Researcher: How does an antibody grip a surface where acidic and basic side chains crowd around a few nonpolar patches? The target is a GCN5-related N-acetyltransferase from Haliscomenobacter.

Target: MITFRTASPQDEAAIAQLHAESWQKHYRGIFSDEYLDQQVVKERAEVWAERFAHPLESRHLILAENEGQLCGFACIELNEDPVFGTLLDNLHVSSHVQGQGIGAQLMQRAAQLAEAQHPGIGFYLWVLEENHKARMFYELMGAIIQEAVPHDNPDGGTSMVCRCIWHRTADVYKR

Starting Fv: VH: EVQLVESGGGLVQPGGSLRLSCAASGFTFGGGGMTWVRQAPGKGLEWVSVIWLLEGPFYADSVKGRFTISRHNSKNTLFLQMNSLRAEDTAVYYCARARTKRGMDVWGQGTTVTVSS VL: DIQMTQSPSSLSASVGDRVTITCRASQSTSNGVNWYQQKPGKAPKLLIFAASKLYTGAPSRFSGSGSGTDFTLTISSLQPEDFATYYCQQDHRFIRYTFGQGTKLEIK

This is the structural model for those sequences.
């Protein structure tokens, strides 16, 4: 049974691990093998340690659990861009439970939180152009590709990324 | 030619607020991280904040909770909202482009913030 | 946080001298250390990145070395235009940066 809740500080290590594992699996061929195999686990642990040590009021984390075990999370930054609205900073689901609609449910719950806090603004994310699976998912959820720009990757390489937008946050869950 | 131009500096009372802007030309923000670095009179460089396209924001401990970095990528503009200003925030504020593992390769000329009564 | 400690804080040297400035990190930074030159009233300029790589357009008399915790900037033959303050900076993690306190180089 999948349940959803807000993160707490005790969740830091599990979130960091899931984030690194998601990148190791889904960014293979986009980020370098050296980065993914040798650096990403420690780097993601440090990113999340920083975020939990210095929380922001605008940052919200929603977790999905399968029988008490973390299986997905979404991270948003409320009202991050004055034109495009709330940023979906992270959306990751464990490979063990993919195909059960958990990603959509996390994103919809994050959007509902965002709409409640900032009614009437937009919702957006950035996705790597080469991440075809993620792009298909967001487009099926109703996102529109606004632009594509170059991005400095954490491994030192460069990729193109697409801004995916919903003009209204409510469109994420009320299509 | 890649250029960064800061603005919005000035004189402000302790406890007050200012918003700094940095206009970029000659590149899109997606090609690097955008940072704020400050330098108090007669002192060294102090990193303030960074934001990347897909990562961020991140802050120095000295400004956490008081400063907010943001950007308008469509207008190539970086911002620093500074609230609850203190005398020790007096500095020249530079914006700079950071490249992943390649340093801060483009700098603006700076804008001066003075916090005094 | 990774502290970056430069040595010396200041030095005086003559044109033509070989100058060495050191930087020590409180934790290993691998090769994630950069060096900047700043002249009075001006923004810093990047000289060296990744401990030893010369930034495009920087004079070849500048070189960097080191790995882990100990890093060195060397000017092989000091020129009049090298009067400046020099900073090391770590970027081992791309999400947090630390500068050394600076080394002021004065020409005798």
């Amino acid at each position: 049974m999948i349940t959803f809740r807000t993160a707490s500080p005790q969740d830091e290590a599990a979130i960091a691990q899931l984030h690194a594992e998601s990148w190791q699996k889904h960014y293979r061929g986009i980020f370098s093998d050296e980065y993914l195999d040798q650096q990403v686990v420690k780097e993601r642990a440090e990113v999340w340690a920083e975020r939990f040590a210095h929380p922001l009021e605008s940052r919200h984390l929603i977790l999905a659990e399968n029988e008490g075990q973390l299986c997905g999370f979404a991270c948003i930054e409320l009202n991050e861009d004055p034109v495009f609205g709330t940023l979906l900073d992270n959306l990751h689901v464990s490979s063990h439970v993919q195909g059960q609609g958990i990603g959509a449910q996390l994103m919809q719950r994050a959007a509902q939180l965002a709409e409640a806090q900032h009614p009437g603004i937009g919702f957006y994310l950035w996705v790597l152009e080469e991440n075809h699976k993620a792009r298909m998912f967001y487009e099926l959820m109703g996102a529109i590709i606004q632009e594509a720009v170059p991005h400095d990757n954490p491994d030192g390489g460069t990729s193109m990324v697409c801004r995916c937008i919903w003009h209204r946050t409510a469109d994420v869950y009320k299509r | 030619e890649v250029q960064l131009v800061e603005s919005g500096g000035g004189l402000v009372q302790p406890g007050g607020s200012l918003r700094l802007s940095c206009a970029a030309s000659g590149f899109t923000f997606g090609g690097g991280g955008m940072t704020w670095v400050r330098q108090a009179p007669g002192k060294g460089l102090e990193w303030v904040s960074v934001i990347w396209l897909l990562e961020g924001p991140f802050y120095a401990d000295s400004v956490k909770g008081r400063f907010t970095i943001s950007r308008h990528n469509s207008k190539n503009t970086l911002f620093l909202q500074m609230n609850s200003l203190r005398a020790e925030d007096t500095a020249v504020y530079y914006c700079a482009r950071a490249r992943t593992k390649r340093g801060m390769d483009v700098w603006g000329q700076g804008t001066t913030v003075t916090v005094s009564s | 946080d990774i502290q970056m400690t430069q040595s010396p804080s200041s030095l005086s040297a003559s044109v033509g001298d070989r100058v060495t400035i050191t930087c020590r990190a409180s934790q290993s930074t691998s090769n994630g250390v950069n060096w900047y030159q700043q002249k009075p009233g001006k923004a810093p300029k990047l000289l060296i990145f990744a401990a030893s790589k010369l930034y495009t357009g920087a004079p070849s008399r500048f070189s960097g070395s080191g790995s882990g915790t100990d890093f060195t900037l060397t000017i092989s033959s000091l020129q009049p235009e090298d009067f400046a303050t020099y900073y090391c900076q770590q970027d081992h993690r791309f999400i947090r940066y630390t500068f050394g306190q600076g080394t002021k180089l004065e020409i005798k």

Modeller: Every structure here is modelled, and every outcome predicted rather than measured. Numbering is sequential along each chain. HC and LC mark the binder's heavy and light chains; unmarked residues are the target's.

Researcher: Take isoleucine in place of HC Gly56 and LC Arg93, and lysine in place of HC Arg99.

Modeller: Computed binding goes down. HC Ile56 meets Arg51, but both CDR3 loops lose salt bridges: HC Arg99 to Asp152 and LC Arg93 to Glu46. Lysine keeps the charge yet hardly reaches Asp152.

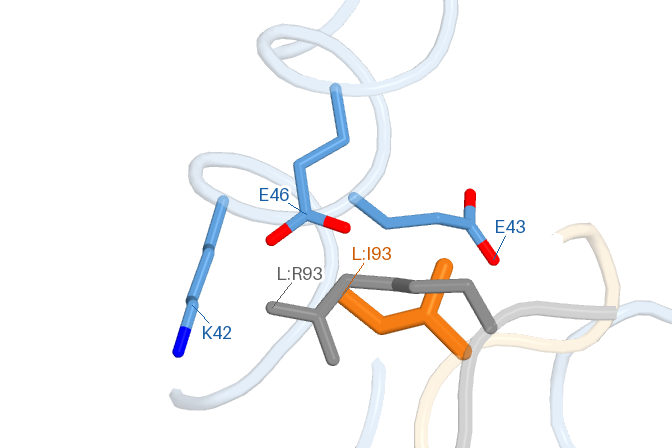
Isoleucine in place of LC Arg93 near Lys42 and Glu46, with old side chain gray, new orange and target blue. Only one of the repeated predictions is pictured each time, with dashes for its possible hydrogen bonds; some don't hold up in repeat predictions, and the text doesn't count them.

Researcher: Glutamine in place of HC Leu53, tyrosine in place of LC Arg96?

Modeller: The calculation disfavors them. Glutamine keeps CDR-H2 against Trp126, but tyrosine forfeits CDR-L3's salt bridge to Glu50, a plausible cost.

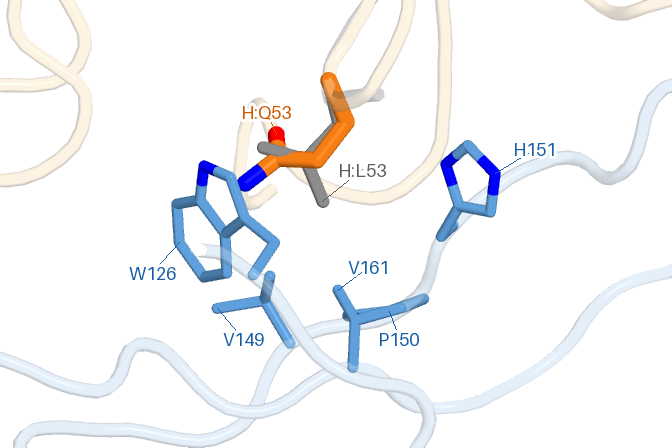
Glutamine in place of HC Leu53, near Trp126 and His151.

Researcher: Glutamate in place of HC Gly56, arginine in place of HC Tyr59?

Modeller: This candidate is expected to bind more weakly. CDR-H2 gains a salt bridge to Arg59 while LC Arg93 loses packing against Glu46, so the contacts offer no clear explanation.

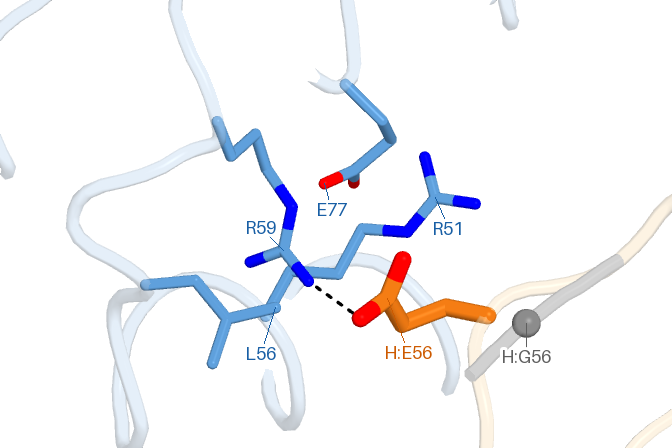
Glutamate in place of HC Gly56, near Arg51 and Arg59.

Researcher: Aspartate in place of HC Phe58, arginine in place of HC Lys101?

Modeller: Computed binding falls sharply. The ring covering Val47 and Glu50 disappears, and Glu50 may repel aspartate. Arginine pairs with Glu43, but neighboring HC Thr100 loses its hydrogen bonds.

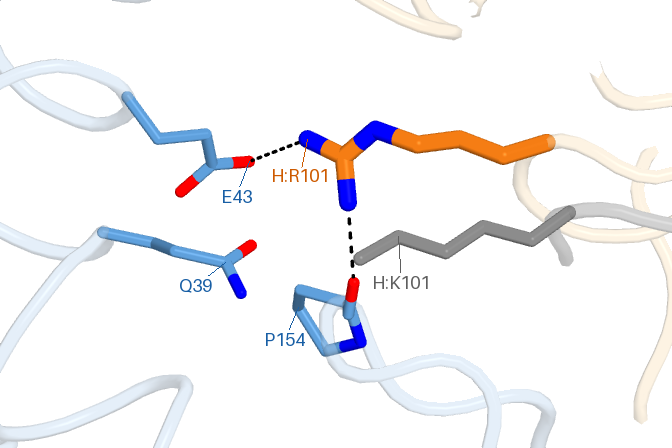
Arginine in place of HC Lys101, near Glu43 and Pro154.

Researcher: Threonine in place of HC Gly32, tyrosine in place of HC Phe58?

Modeller: Predicted binding is about level, so the start remains the current lead. Tyrosine keeps a ring against Glu50; threonine, in CDR-H1, finds no lasting partner.

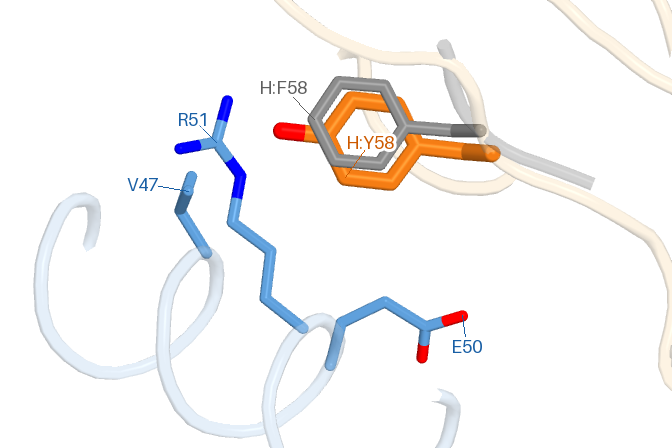
Tyrosine in place of HC Phe58, near Val47 and Glu50.

Researcher: Glutamine in place of HC Arg99, glycine in place of LC Arg93?

Modeller: These are predicted to impair binding. The salt bridges to Asp152 and Glu46 vanish, as does HC Thr100's backbone bond to Asp152.

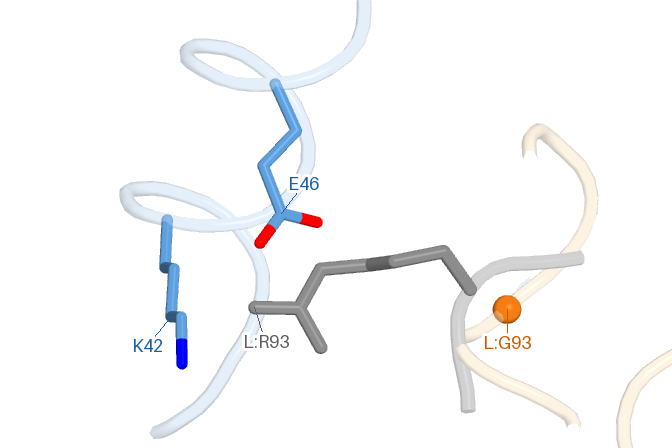
Glycine in place of LC Arg93, near Lys42 and Glu46.

Researcher: Leucine in place of HC Gly30, arginine in place of HC Leu53, tyrosine in place of HC Arg99?

Modeller: They are strongly disfavored by the calculation. The original leucine and arginine engage Trp126 and Asp152, but this candidate cannot be placed reliably, leaving its contacts unknown.

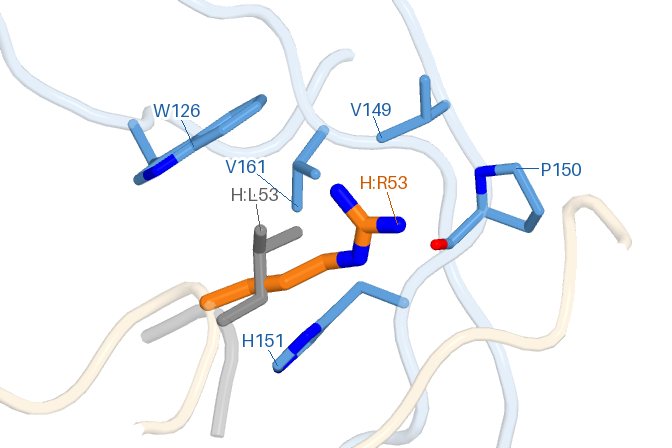
Arginine in place of HC Leu53, near Trp126 and His151.

Researcher: Aspartate in place of LC Ala51, isoleucine in place of LC Phe94?

Modeller: Computed binding goes up, making this the current lead. The CDR-L2 aspartate has no stable contact, and isoleucine loosens the hold on Glu43. The benefit may be indirect: HC Pro57 now meets Leu56, and LC His92 hydrogen-bonds to Glu46.

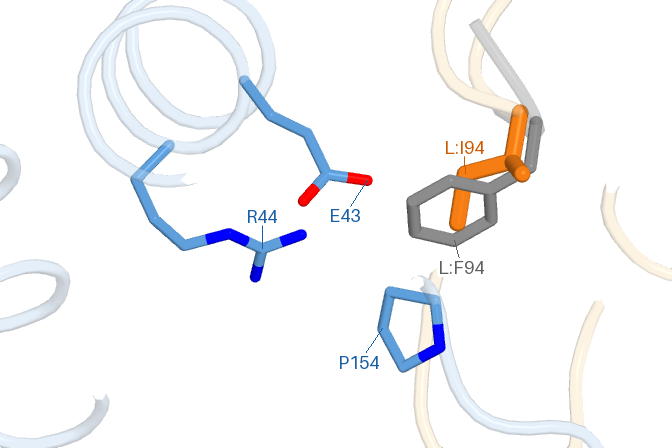
Isoleucine in place of LC Phe94, near Glu43 and Arg44.

Researcher: Isoleucine in place of HC Gly31, valine in place of HC Thr100, serine in place of LC Arg93?

Modeller: The calculation favors the combination, which carries forward. Isoleucine trades a backbone bond with Asp152 for nonpolar contact with Pro150. Valine loses threonine's bond to Asn153 but still lies along that loop. Serine hydrogen-bonds to Glu46, replacing the salt bridge and removing a positive charge beside Lys42. Any of these could contribute.

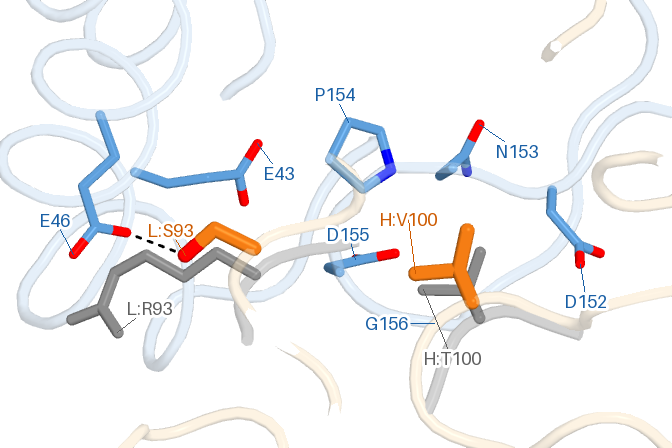
Valine in place of HC Thr100 and serine in place of LC Arg93, with Asp152 and Glu46.

Researcher: Arginine in place of HC Leu54, threonine in place of LC Ile94?

Modeller: The prediction hardly moves. Arginine rests against Trp126 and His151 as leucine does, and threonine loses only a glancing contact with Arg44.

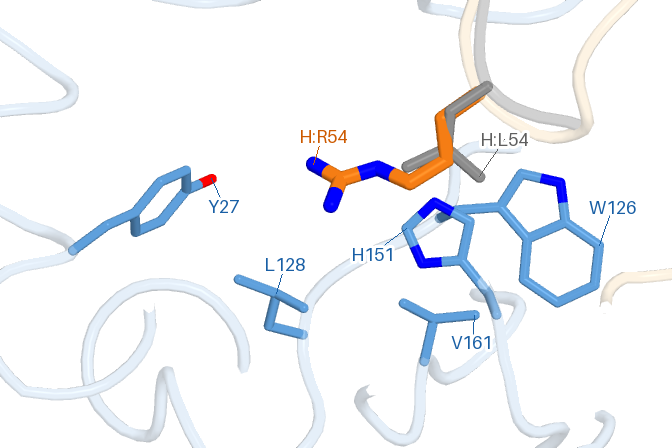
Arginine in place of HC Leu54, near Trp126 and His151.

Researcher: Leucine in place of HC Ile31, methionine in place of HC Leu54, serine in place of HC Val100?

Modeller: Computed binding holds about steady. Methionine preserves the aromatic contacts, while leucine and serine exchange some packing for hydrogen bonds to the target backbone, perhaps an even trade.

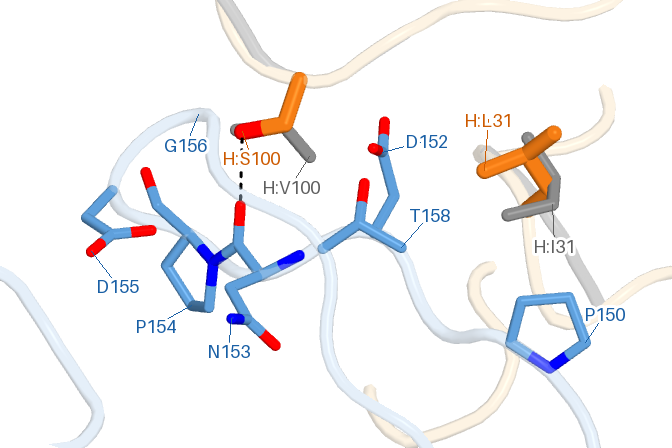
Serine in place of HC Val100 and leucine in place of HC Ile31, with Pro150 and Asp152.

Researcher: Tryptophan in place of HC Thr28, tyrosine in place of HC Leu54, serine in place of HC Gly56?

Modeller: Similar binding is expected, and the current lead stays. Tryptophan extends CDR-H1's reach to Trp126, tyrosine retains leucine's partners, and serine bonds to Arg59 and Glu77. Why the added contacts bring no gain is unclear.

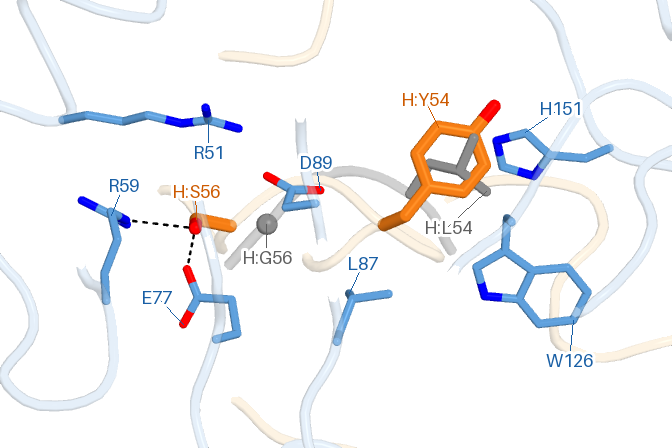
Tyrosine in place of HC Leu54 and serine in place of HC Gly56, with Trp126 and Arg59.

Researcher: Glycine in place of LC Ser93, phenylalanine in place of LC Ile94?

Modeller: This pair is predicted to improve binding and joins the current lead. Glycine gives up Glu46, but where isoleucine only grazes Arg44, the ring spans Glu43, Val47 and Pro154. Since an earlier gain accompanies phenylalanine's removal, its value probably depends on context; a flexible neighbor may help seat it.

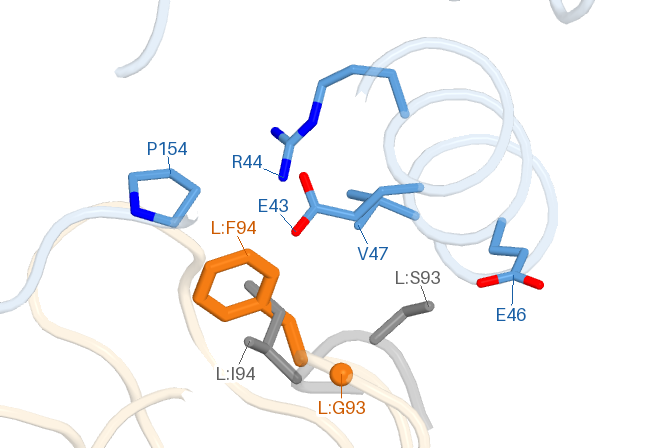
Phenylalanine in place of LC Ile94 and glycine in place of LC Ser93, near Glu46, Val47 and Pro154.

Researcher: Phenylalanine in place of HC Leu53, glycine in place of LC Phe94?

Modeller: A much weaker binder is expected. HC Phe53 keeps Trp126 and His151, so the likelier cause is glycine abandoning Glu43, Val47 and Pro154.

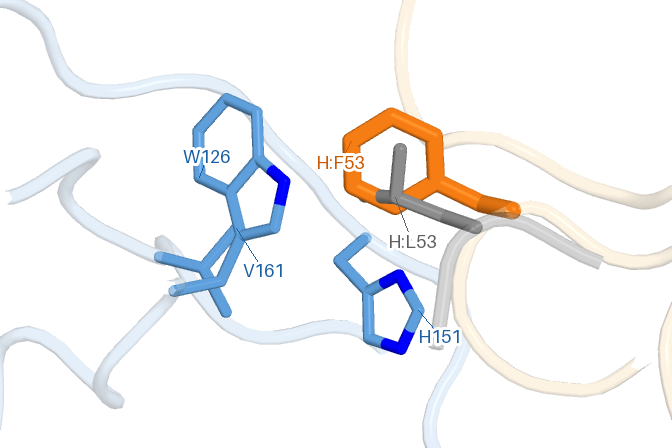
Phenylalanine in place of HC Leu53, near Trp126 and His151.

Researcher: Threonine in place of both HC Val100 and HC Lys101?

Modeller: Computed binding drops steeply. HC Thr100 regains its bond to Asn153, but lysine's bond to Gln39 and close fit against Asp155 and Gly156 are lost. CDR-H3 may need that reach.

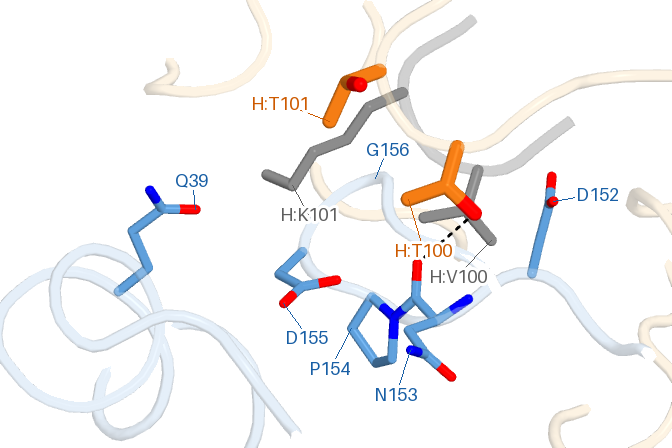
Threonine in place of HC Val100 and HC Lys101, near Gln39 and Asp155.

Researcher: Tyrosine in place of HC Arg99, aspartate in place of LC Ser30?

Modeller: The calculation heavily disfavors these substitutions. Aspartate brings CDR-L1 against Gln39, while tyrosine touches Asp152 without pairing with its charge, probably the costlier change.

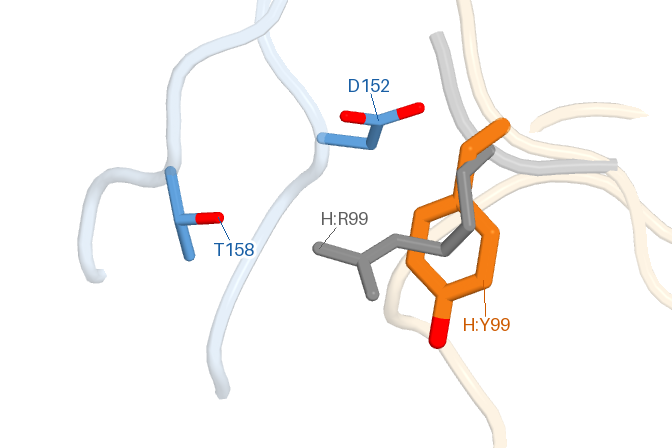
Tyrosine in place of HC Arg99, near Asp152 and Thr158.

Researcher: Tryptophan in place of HC Phe58, histidine in place of HC Arg99?

Modeller: They are predicted to impair binding greatly. Tryptophan adds contact with Val47, but histidine reduces the Asp152 salt bridge to a hydrogen bond, and HC Val100 lets go of Asp152.

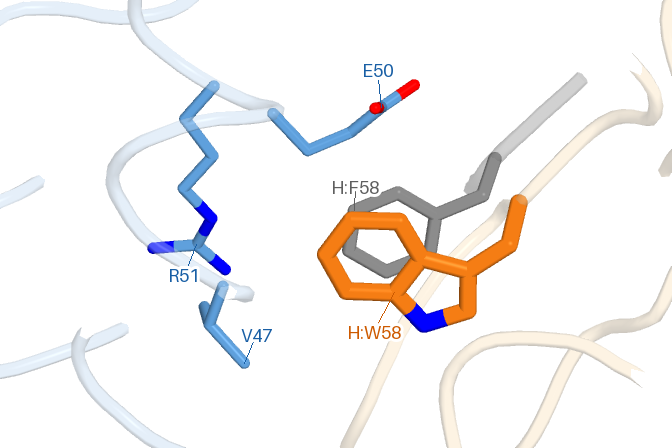
Tryptophan in place of HC Phe58, near Val47 and Glu50.

Researcher: Which candidate is best overall?

Modeller: The one carrying HC Ile31, HC Val100, LC Asp51 and LC Gly93, with LC Phe94 restored. Its interface is confidently modelled, and its computed binding far exceeds the start's.

Sequence: VH: EVQLVESGGGLVQPGGSLRLSCAASGFTFGIGGMTWVRQAPGKGLEWVSVIWLLEGPFYADSVKGRFTISRHNSKNTLFLQMNSLRAEDTAVYYCARARVKRGMDVWGQGTTVTVSS VL: DIQMTQSPSSLSASVGDRVTITCRASQSTSNGVNWYQQKPGKAPKLLIFADSKLYTGAPSRFSGSGSGTDFTLTISSLQPEDFATYYCQQDHGFIRYTFGQGTKLEIK

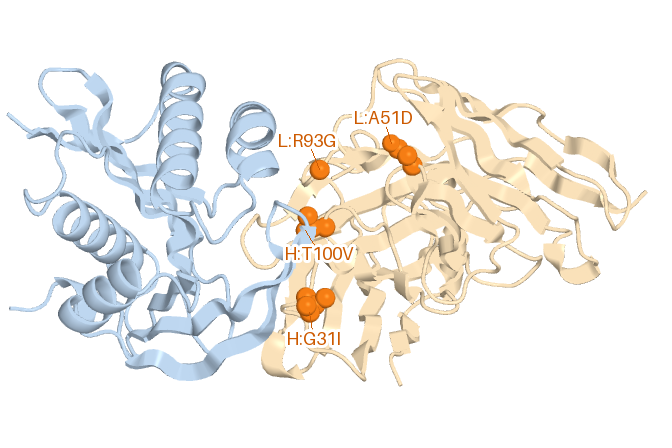
The final complex, target pale blue and binder pale orange, with side chains differing from the start as orange spheres.

Researcher: What does this target want from a binder?

Modeller: The predictions favor arginine at HC 99 against Asp152; every candidate replacing it fares worse, even with lysine. They also favor a compact residue at HC 100, lysine at HC 101, an aliphatic side chain at HC 31 beside Pro150, and phenylalanine at LC 94, next to glycine, covering Val47 and Pro154. In CDR-H2, they support keeping HC Leu53 against Trp126 and phenylalanine or tyrosine at HC 58, while HC 54 tolerates varied large side chains.

They argue against removing the charges facing Asp152 and Glu50, shortening HC Lys101, putting an acid at HC 58, or reducing LC 94 to glycine. Because the substitutions come in groups, each preference remains an inference.